User: The target is adenosylcobinamide kinase from the Cyanobacteriota/Melainabacteria group.

Target sequence: MLNSKITKVSGFKAKLGPGEIEKLSNTAKIHGLSNLTLITGGARSGKSLLAEQLGRESETPVVYLATMEEMHDDPETIMRIDLHRSRRPDDWTTIEAPFNLSDAILKLSDQKQTCIIDCLSLLISNILLKTNGEGTHFPEAREEVLTEIGKVLNAMGQRQDVKFVAVTNEVGSGIVPENALARSYRDLLGETNQIVAQAANAVFLMCVGLKLQLK

Starting minibinder: MITRSDLFRGVRREAASDPEKSAEADEILDDFLDDPTDNSADFVARLLSLLAKLIGDPTFEDLFAYARRR

Folding the sequences together gives this model.
């Protein structure tokens, strides 16, 4: 059944070693994700600027998949978020996909285009918070995150007409959080970054506004 | 479901009687809003760490209860 192949990645586990990371990306690894570039880096490293540059240089239509969910609490906070959104070129299409990013990818129009995903770290936190709000424990939240990441990679493999530029955060060089819960979150983000990086054709590390190609 | 806005509001509410923790919460939000993409990983982690200082080391279940209460 095509949907079960797309929506499930066999062998996903609550705790993953290097060999199990390979299983999560098996479809992508077997066929290659020649259409995926991953951009990572720390705070204020220029990740989004590089993604925008790659979009402008692509000479294709650009779609921006935004994973930031609405903050509904404070008008001044909303205004600051809207200001960030307004910096995008007017001719780019923006699709908001704070959840179910894999479905959003599959629903992109059938054309040669560039898709900027900004960003995977926001997606992961969205899923974590949603899952906990529904009474789920961290191991179940982690499983849901890893399942969605697997679906995203599979959807990218099915959309070879699209060039993907995905942005995420580098977490290995930051301050280690003081409590176990915060550390578990940072570990999950690092875990997903490894999975995506293994599937990607190109990986860039942004540091101080400069790019270093890691793959 | 809870959002990152719900999480922030819960933490800010718990910090309301402590000026240093209130300032820390506001700094976390400010850093996030300066560049949400660049700072998104730290936002949740820093809020969880601050919450732990305010209420003791919470479980994920406790996190949900505090964030939902507003």
């Amino acid at each position: 059944m095509l949907n079960s192949k797309i929506t499930k990645v066999s062998g996903f586990k609550a705790k993953l070693g290097p060999g199990e990371i390979e299983k999560l990306s098996n479809t992508a690894k077997i066929h290659g994700l020649s259409n995926l570039t991953l951009i990572t880096g720390g705070a204020r490293s220029g990740k989004s600027l590089l993604a925008e540059q790659l979009g402008r240089e692509s000479e294709t239509p650009v779609v921006y998949l935004a994973t930031m969910e609405e903050m509904h609490d404070d008008p001044e906070t909303i205004m600051r978020i809207d200001l960030h959104r307004s910096r995008r070129p007017d001719d780019w299409t923006t699709i908001e996909a704070p959840f179910n990013l894999s479905d959003a990818i599959l629903k992109l129009s059938d054309q040669k285009q560039t898709c900027i995903i900004d960003c995977l770290s926001l997606l992961i936190s969205n899923i974590l918070l949603k899952t906990n709000g529904e009474g789920t424990h961290f191991p179940e939240a982690r499983e849901e995150v890893l399942t969605e990441i697997g679906k995203v990679l599979n959807a990218m493999g099915q959309r070879q007409d699209v060039k993907f530029v995905a942005v995420t955060n580098e977490v290995g060089s930051g301050i280690v959080p003081e409590n176990a819960l915060a550390r578990s979150y940072r570990d999950l983000l690092g875990e997903t970054n490894q999975i995506v990086a293994q599937a990607a054709n190109a990986v860039f590390l942004m540091c101080v506004g400069l790019k270093l190609q890691l793959k | 479901m809870i959002t990152r806005s719900d999480l922030f509001r819960g933490v800010r509410r718990e910090a309301a009687s402590d000026p240093e923790k209130s300032a820390e919460a506001d700094e976390i939000l400010d850093d996030f809003l300066d560049d949400p993409t660049d700072n998104s990983a730290d936002f949740v982690a820093r809020l969880l760490s601050l919450l732990a200082k305010l209420i003791g080391d919470p479980t994920f279940e406790d996190l949900f209860a505090y964030a939902r209460r507003r």

All structures and outcomes here come from computer predictions, and none has been confirmed by experiment.

What do the binder swaps L48->F and P58->L do?

Model: Predicted binding is stronger, and this variant becomes the parent. In the binder's third helix, L48 meets only target L181, whereas F48 also reaches A182 and Y185. In the following loop, P58 has no stable contact and L58 just grazes L181. Fuller coverage of this hydrophobic patch may help, though the two swaps share the result.

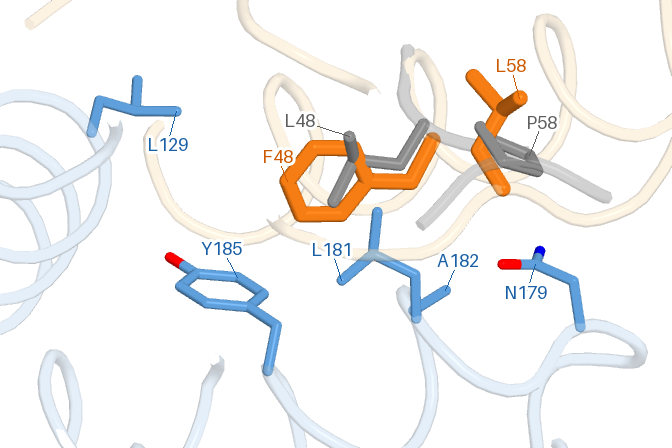
L48->F and P58->L near target L181, A182 and Y185, with old side chains gray, new ones orange and target residues blue. Throughout, dashed lines are the polar contacts of just the one model drawn; the discussion ignores those that don't recur across predictions.

User: What about R4->L and R9->N, in the first helix?

Model: The pair strengthens predicted binding and is carried forward. R4 lies against target M71 and hydrogen bonds to S125 and N126; L4 instead rests on target L129, a natural partner for a nonpolar side chain. At position 9, a salt bridge to target D73 becomes a hydrogen bond.

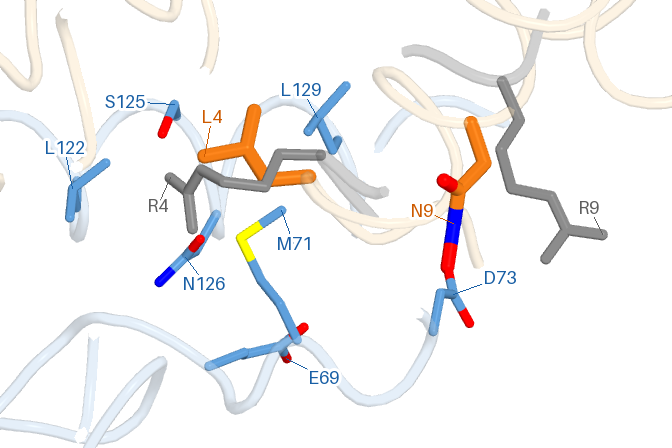
R4->L and R9->N with target M71, D73, S125, N126 and L129.

User: How does L33->Y with D42->L fare?

Model: Predicted binding is weaker, so the parent stays. In the second helix, Y33 keeps the leucine's contacts with target T77, R80 and I81 and adds M71. In the third, L42 touches target A43 as D42 does. Binder D34 loses its salt bridge to target R80, which may contribute, but neither swap is clearly responsible.

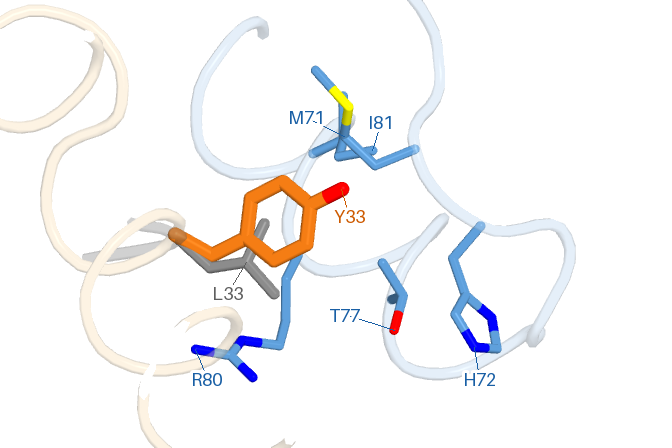
L33->Y beside target M71, T77, R80 and I81.

User: And N9->R alone?

Model: Predicted binding is about the same, and the parent keeps N9. Arginine restores the salt bridge to target D73 in place of the hydrogen bond, so either polar partner seems to serve. This also suggests that R4->L supplies the earlier pair's gain.

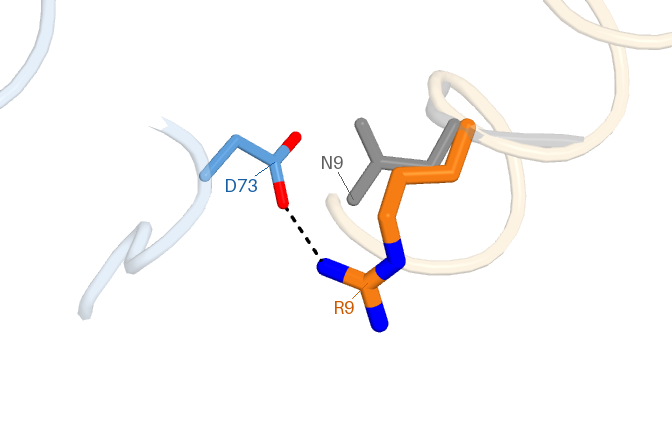
N9->R next to target D73.

User: What happens with F32->P and E61->D?

Model: Predicted binding is far weaker, and both are dropped. F32 rests against target M68, a contact proline loses; lacking a backbone NH, proline may also distort the second helix. Nearby, binder L33 loses target T77, and binder D34 loses target R80. In the fourth helix, D61 still touches target H137 but hydrogen bonds to the F138 backbone instead. The proline is the likelier cause, though it is not tested alone.

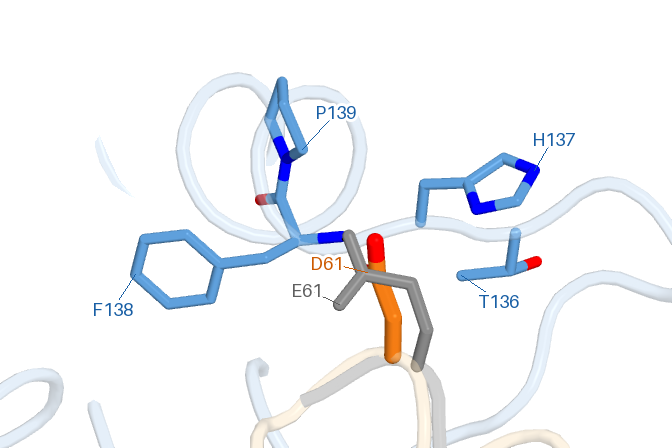
E61->D near target H137 and F138.

User: What does F60->H do?

Model: It leaves predicted binding essentially unchanged and is not kept. F60, in the fourth helix, nestles among target L128, T136, H137, F138, A141 and L181. Histidine retains L128 and F138 and hydrogen bonds to the backbone of L128 and T131. Those bonds may offset the smaller ring's reduced packing.

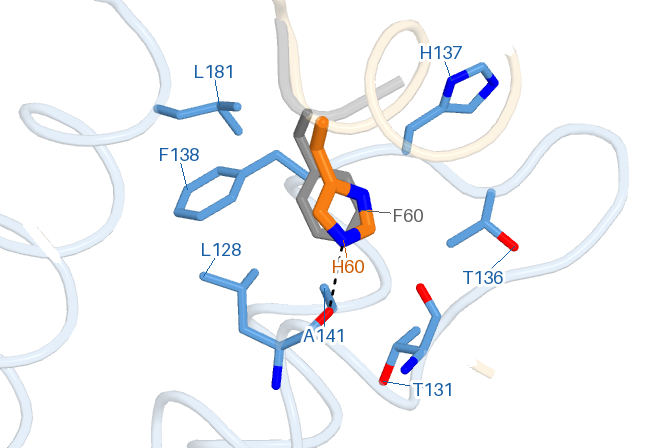
F60->H among target L128, T131, H137, F138 and L181.

User: How about D42->A with F60->V?

Model: This variant has weaker predicted binding and is set aside. A42 loses the aspartate's contact with target A43, V60 holds none of the phenylalanine's partners, and binder E61 loses its hydrogen bond to target H137. Valine is plausibly too short to fill the site that either ring occupies, although D42->A may contribute.

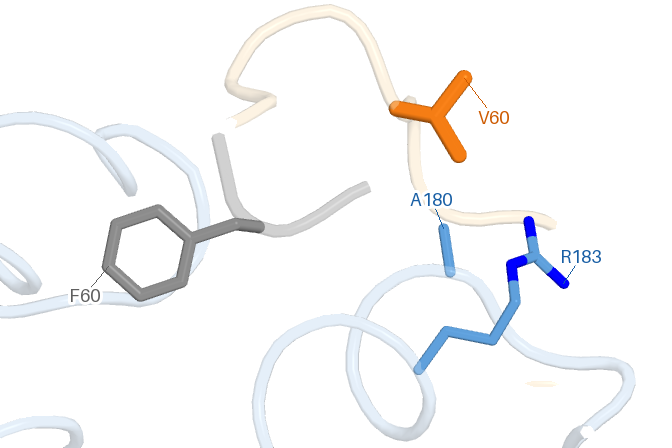
F60->V, with the old binder laid onto the new pose, and target A180 and R183.

User: What comes of D34->E and S49->F?

Model: Together they weaken predicted binding, so the parent stands. D34, in the second helix, forms salt bridges with target R44 and R80, while the longer E34 keeps only R44. In the third helix, S49 hydrogen bonds to target N179; phenylalanine cannot, and leans on P177 instead. Either lost polar contact could matter.

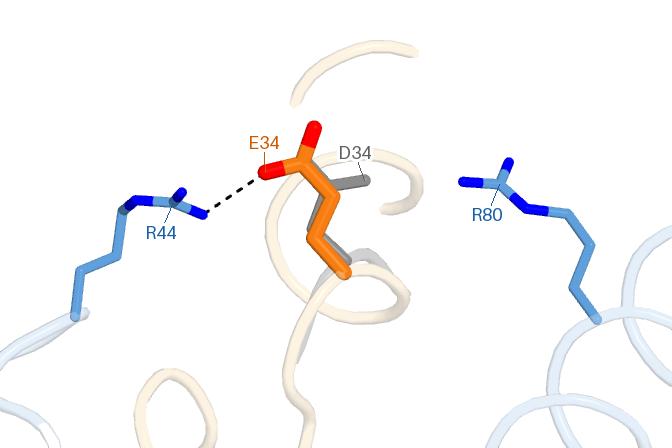
D34->E with target R44 and R80.

User: And I2->L with F48->L?

Model: There is no real change in predicted binding, and neither is adopted. Near the binder's N terminus, L2 keeps the isoleucine's contact with target L129 and adds N132. L48 now reaches target L181, A182 and Y185, just as F48 does. That patch apparently accepts leucine too, so the first variant's gain cannot simply be credited to the ring.

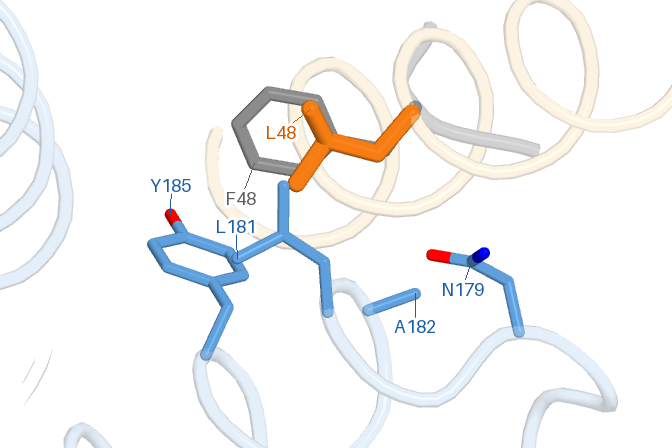
F48->L against target L181, A182 and Y185.

User: What is the effect of D30->I?

Model: Predicted binding weakens, and D30 stays. From the second helix, this aspartate holds target R80 through a salt bridge and a backbone hydrogen bond. Isoleucine makes no lasting contact, and binder D34 loses its bridge to R80 as well. With only one swap involved, this suggests the arginine needs an acidic partner here.

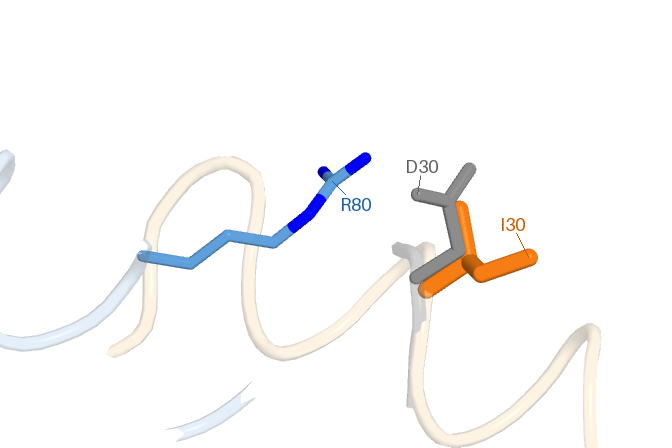
D30->I beside target R80.

User: What about A67->I, in the fourth helix?

Model: Predicted binding is stronger, making this the new parent. Neither alanine nor isoleucine consistently touches the target, and binder V44 even loses contact with target S125, so the contacts do not explain the gain. An effect on the binder's own packing is conceivable.

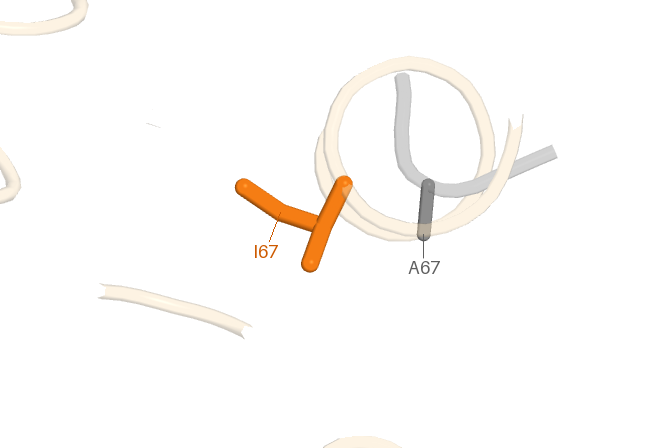
A67->I, with no target residue close enough to be drawn.

User: How do D38->E and L58->G turn out?

Model: They give weaker predicted binding and are discarded. D38, in the third helix, hydrogen bonds to the target backbone from R44 to K47 and forms a salt bridge with K47, much as a phosphate might sit in such a loop. E38 keeps these interactions and reaches target S48. G58 loses the leucine's light touch on target L181, and binder F60 slips from target T136 and H137. A floppier binder loop or a strained glutamate could be responsible.

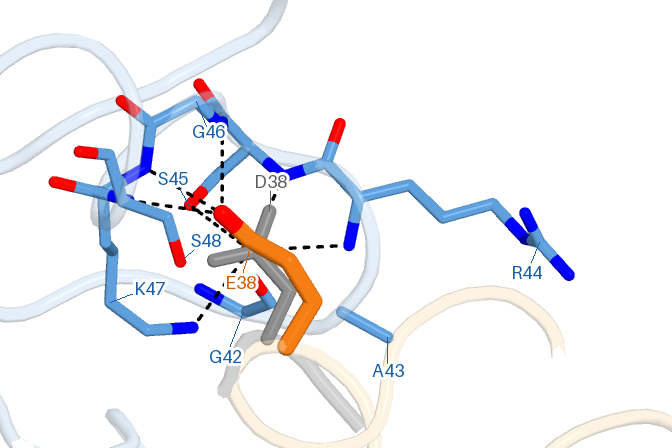
D38->E in the target loop running from G42 to S48.

User: What do A45->I and Y66->V do?

Model: Predicted binding is far stronger, and both pass into the parent. In the third helix, A45 touches only target Y185, while I45 also reaches V171, and neighbouring binder V44 regains target S125. Position 66, in the fourth helix, has no stable target contact either way. Better filling of a hydrophobic hollow by I45 is the visible explanation, but V66 may act indirectly.

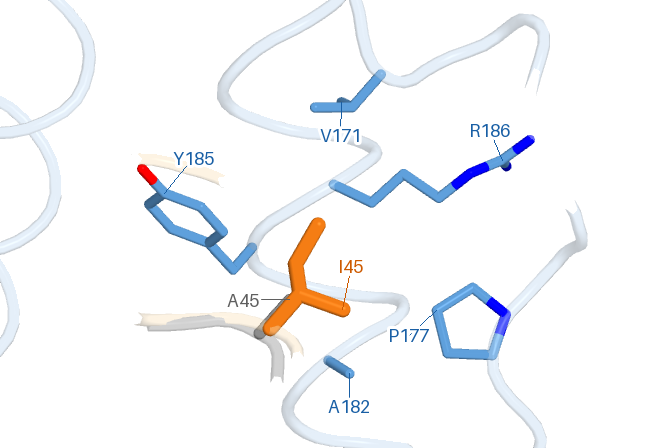
A45->I near target V171 and Y185.

User: And L33->I with D42->E?

Model: Predicted binding holds level, so the parent is unchanged. I33 meets target T77, R80 and I81 just as leucine does, and E42, like D42, only brushes target A43. Both swaps preserve the side chain's character, which may be why they are tolerated.

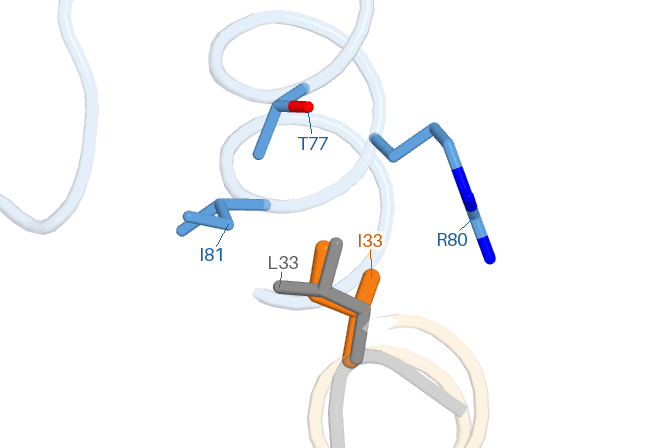
L33->I against target T77, R80 and I81.

User: What happens with L7->Q and L58->F?

Model: The result is weaker predicted binding, and neither is retained. In the first helix, Q7 still touches target L129 but offers it a polar group, and binder L4 loses that contact. F58 adds target N179 to L181, yet binder F48 loses target Y185 and binder S49 loses its hydrogen bond to N179. The larger ring may crowd its neighbours, though the swaps cannot be separated.

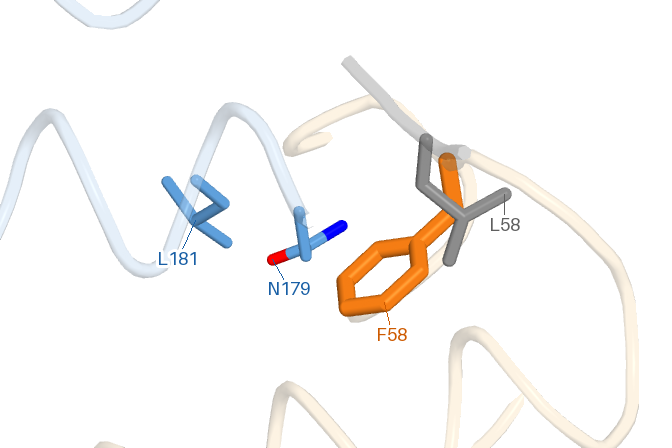
L58->F beside target N179 and L181.

User: How about I45->L with F64->V?

Model: Predicted binding comes out weaker, leaving the parent in place. L45 keeps target V171 and Y185 and adds A182 and R186. In the fourth helix, V64 preserves the phenylalanine's contact and backbone hydrogen bond with target N132 but loses G133. Leucine may fit less well despite touching more, or the missing ring may be the cost.

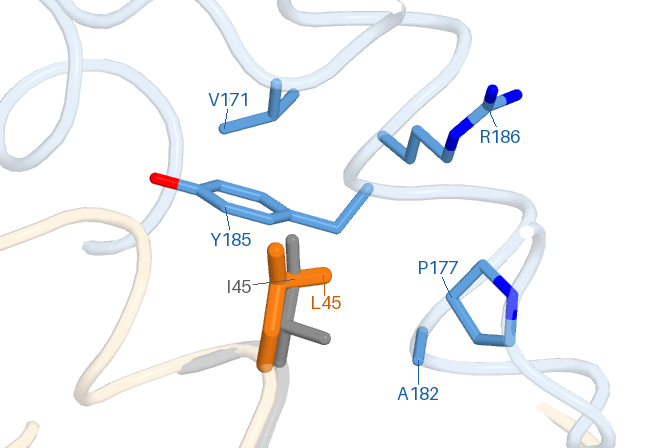
I45->L among target V171, A182, Y185 and R186.

User: What does L33->Y do alongside S40->A?

Model: Predicted binding is much the same, and the parent stays. Y33 adds target M68 and H84 to the leucine's T77, R80 and I81. In the third helix, A40 still touches target L122 but loses serine's hydrogen bond to N169, while binder A41 gains a backbone bond to that residue. Tyrosine seems tolerable here, which points tentatively to D42->L in the earlier L33->Y pairing.

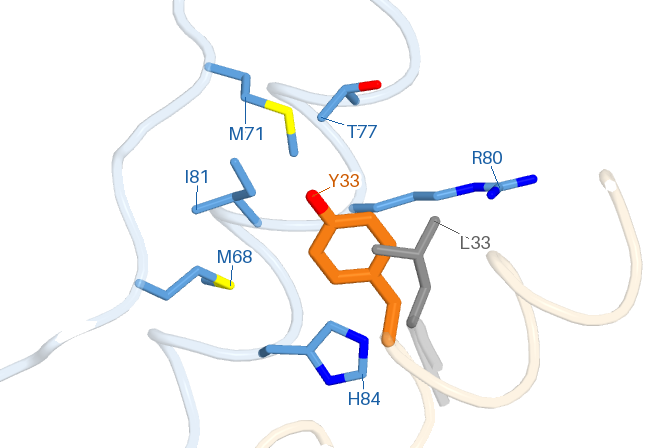
L33->Y with target M68, T77, R80, I81 and H84.

User: Which design is best overall, and what does this target want from a binder?

Model: The best is the parent carrying R4->L, R9->N, A45->I, L48->F, P58->L, Y66->V and A67->I. Its predicted binding is far stronger than the starting design's, with a confidently modelled interface.

Its sequence: MITLSDLFNGVRREAASDPEKSAEADEILDDFLDDPTDNSADFVIRLFSLLAKLIGDLTFEDLFAVIRRR

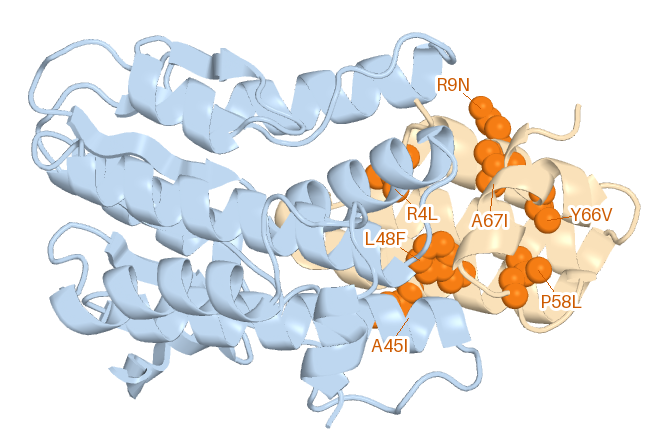
The whole final complex, with the target pale blue, the binder pale orange and side chains that differ from the start as orange spheres.

The predictions favor hydrophobic side chains over the target patch of V171, L181, A182 and Y185: isoleucine at binder position 45, phenylalanine or leucine at 48, and leucine at 58. They also favor leucines at 4 and 7 against target L129, a ring at 60 beside target L128 and F138, and F32 against target M68.

The charged region calls for acids: binder D30 facing target R80, D34 facing target R44, and D38 in the loop around target K47. Binder S49 supplies a hydrogen bond to target N179. Position 9 accepts asparagine or arginine, and 33 accepts several bulky side chains.

The clearest swap to avoid is a hydrophobe in place of D30. Paired swaps also argue, less directly, against proline at 32, nonpolar residues at 42, phenylalanine at 49, glycine or phenylalanine at 58, and valine at 60 or 64. Extra contacts alone do not ensure stronger predicted binding, and positions away from the interface, such as 67, can still matter.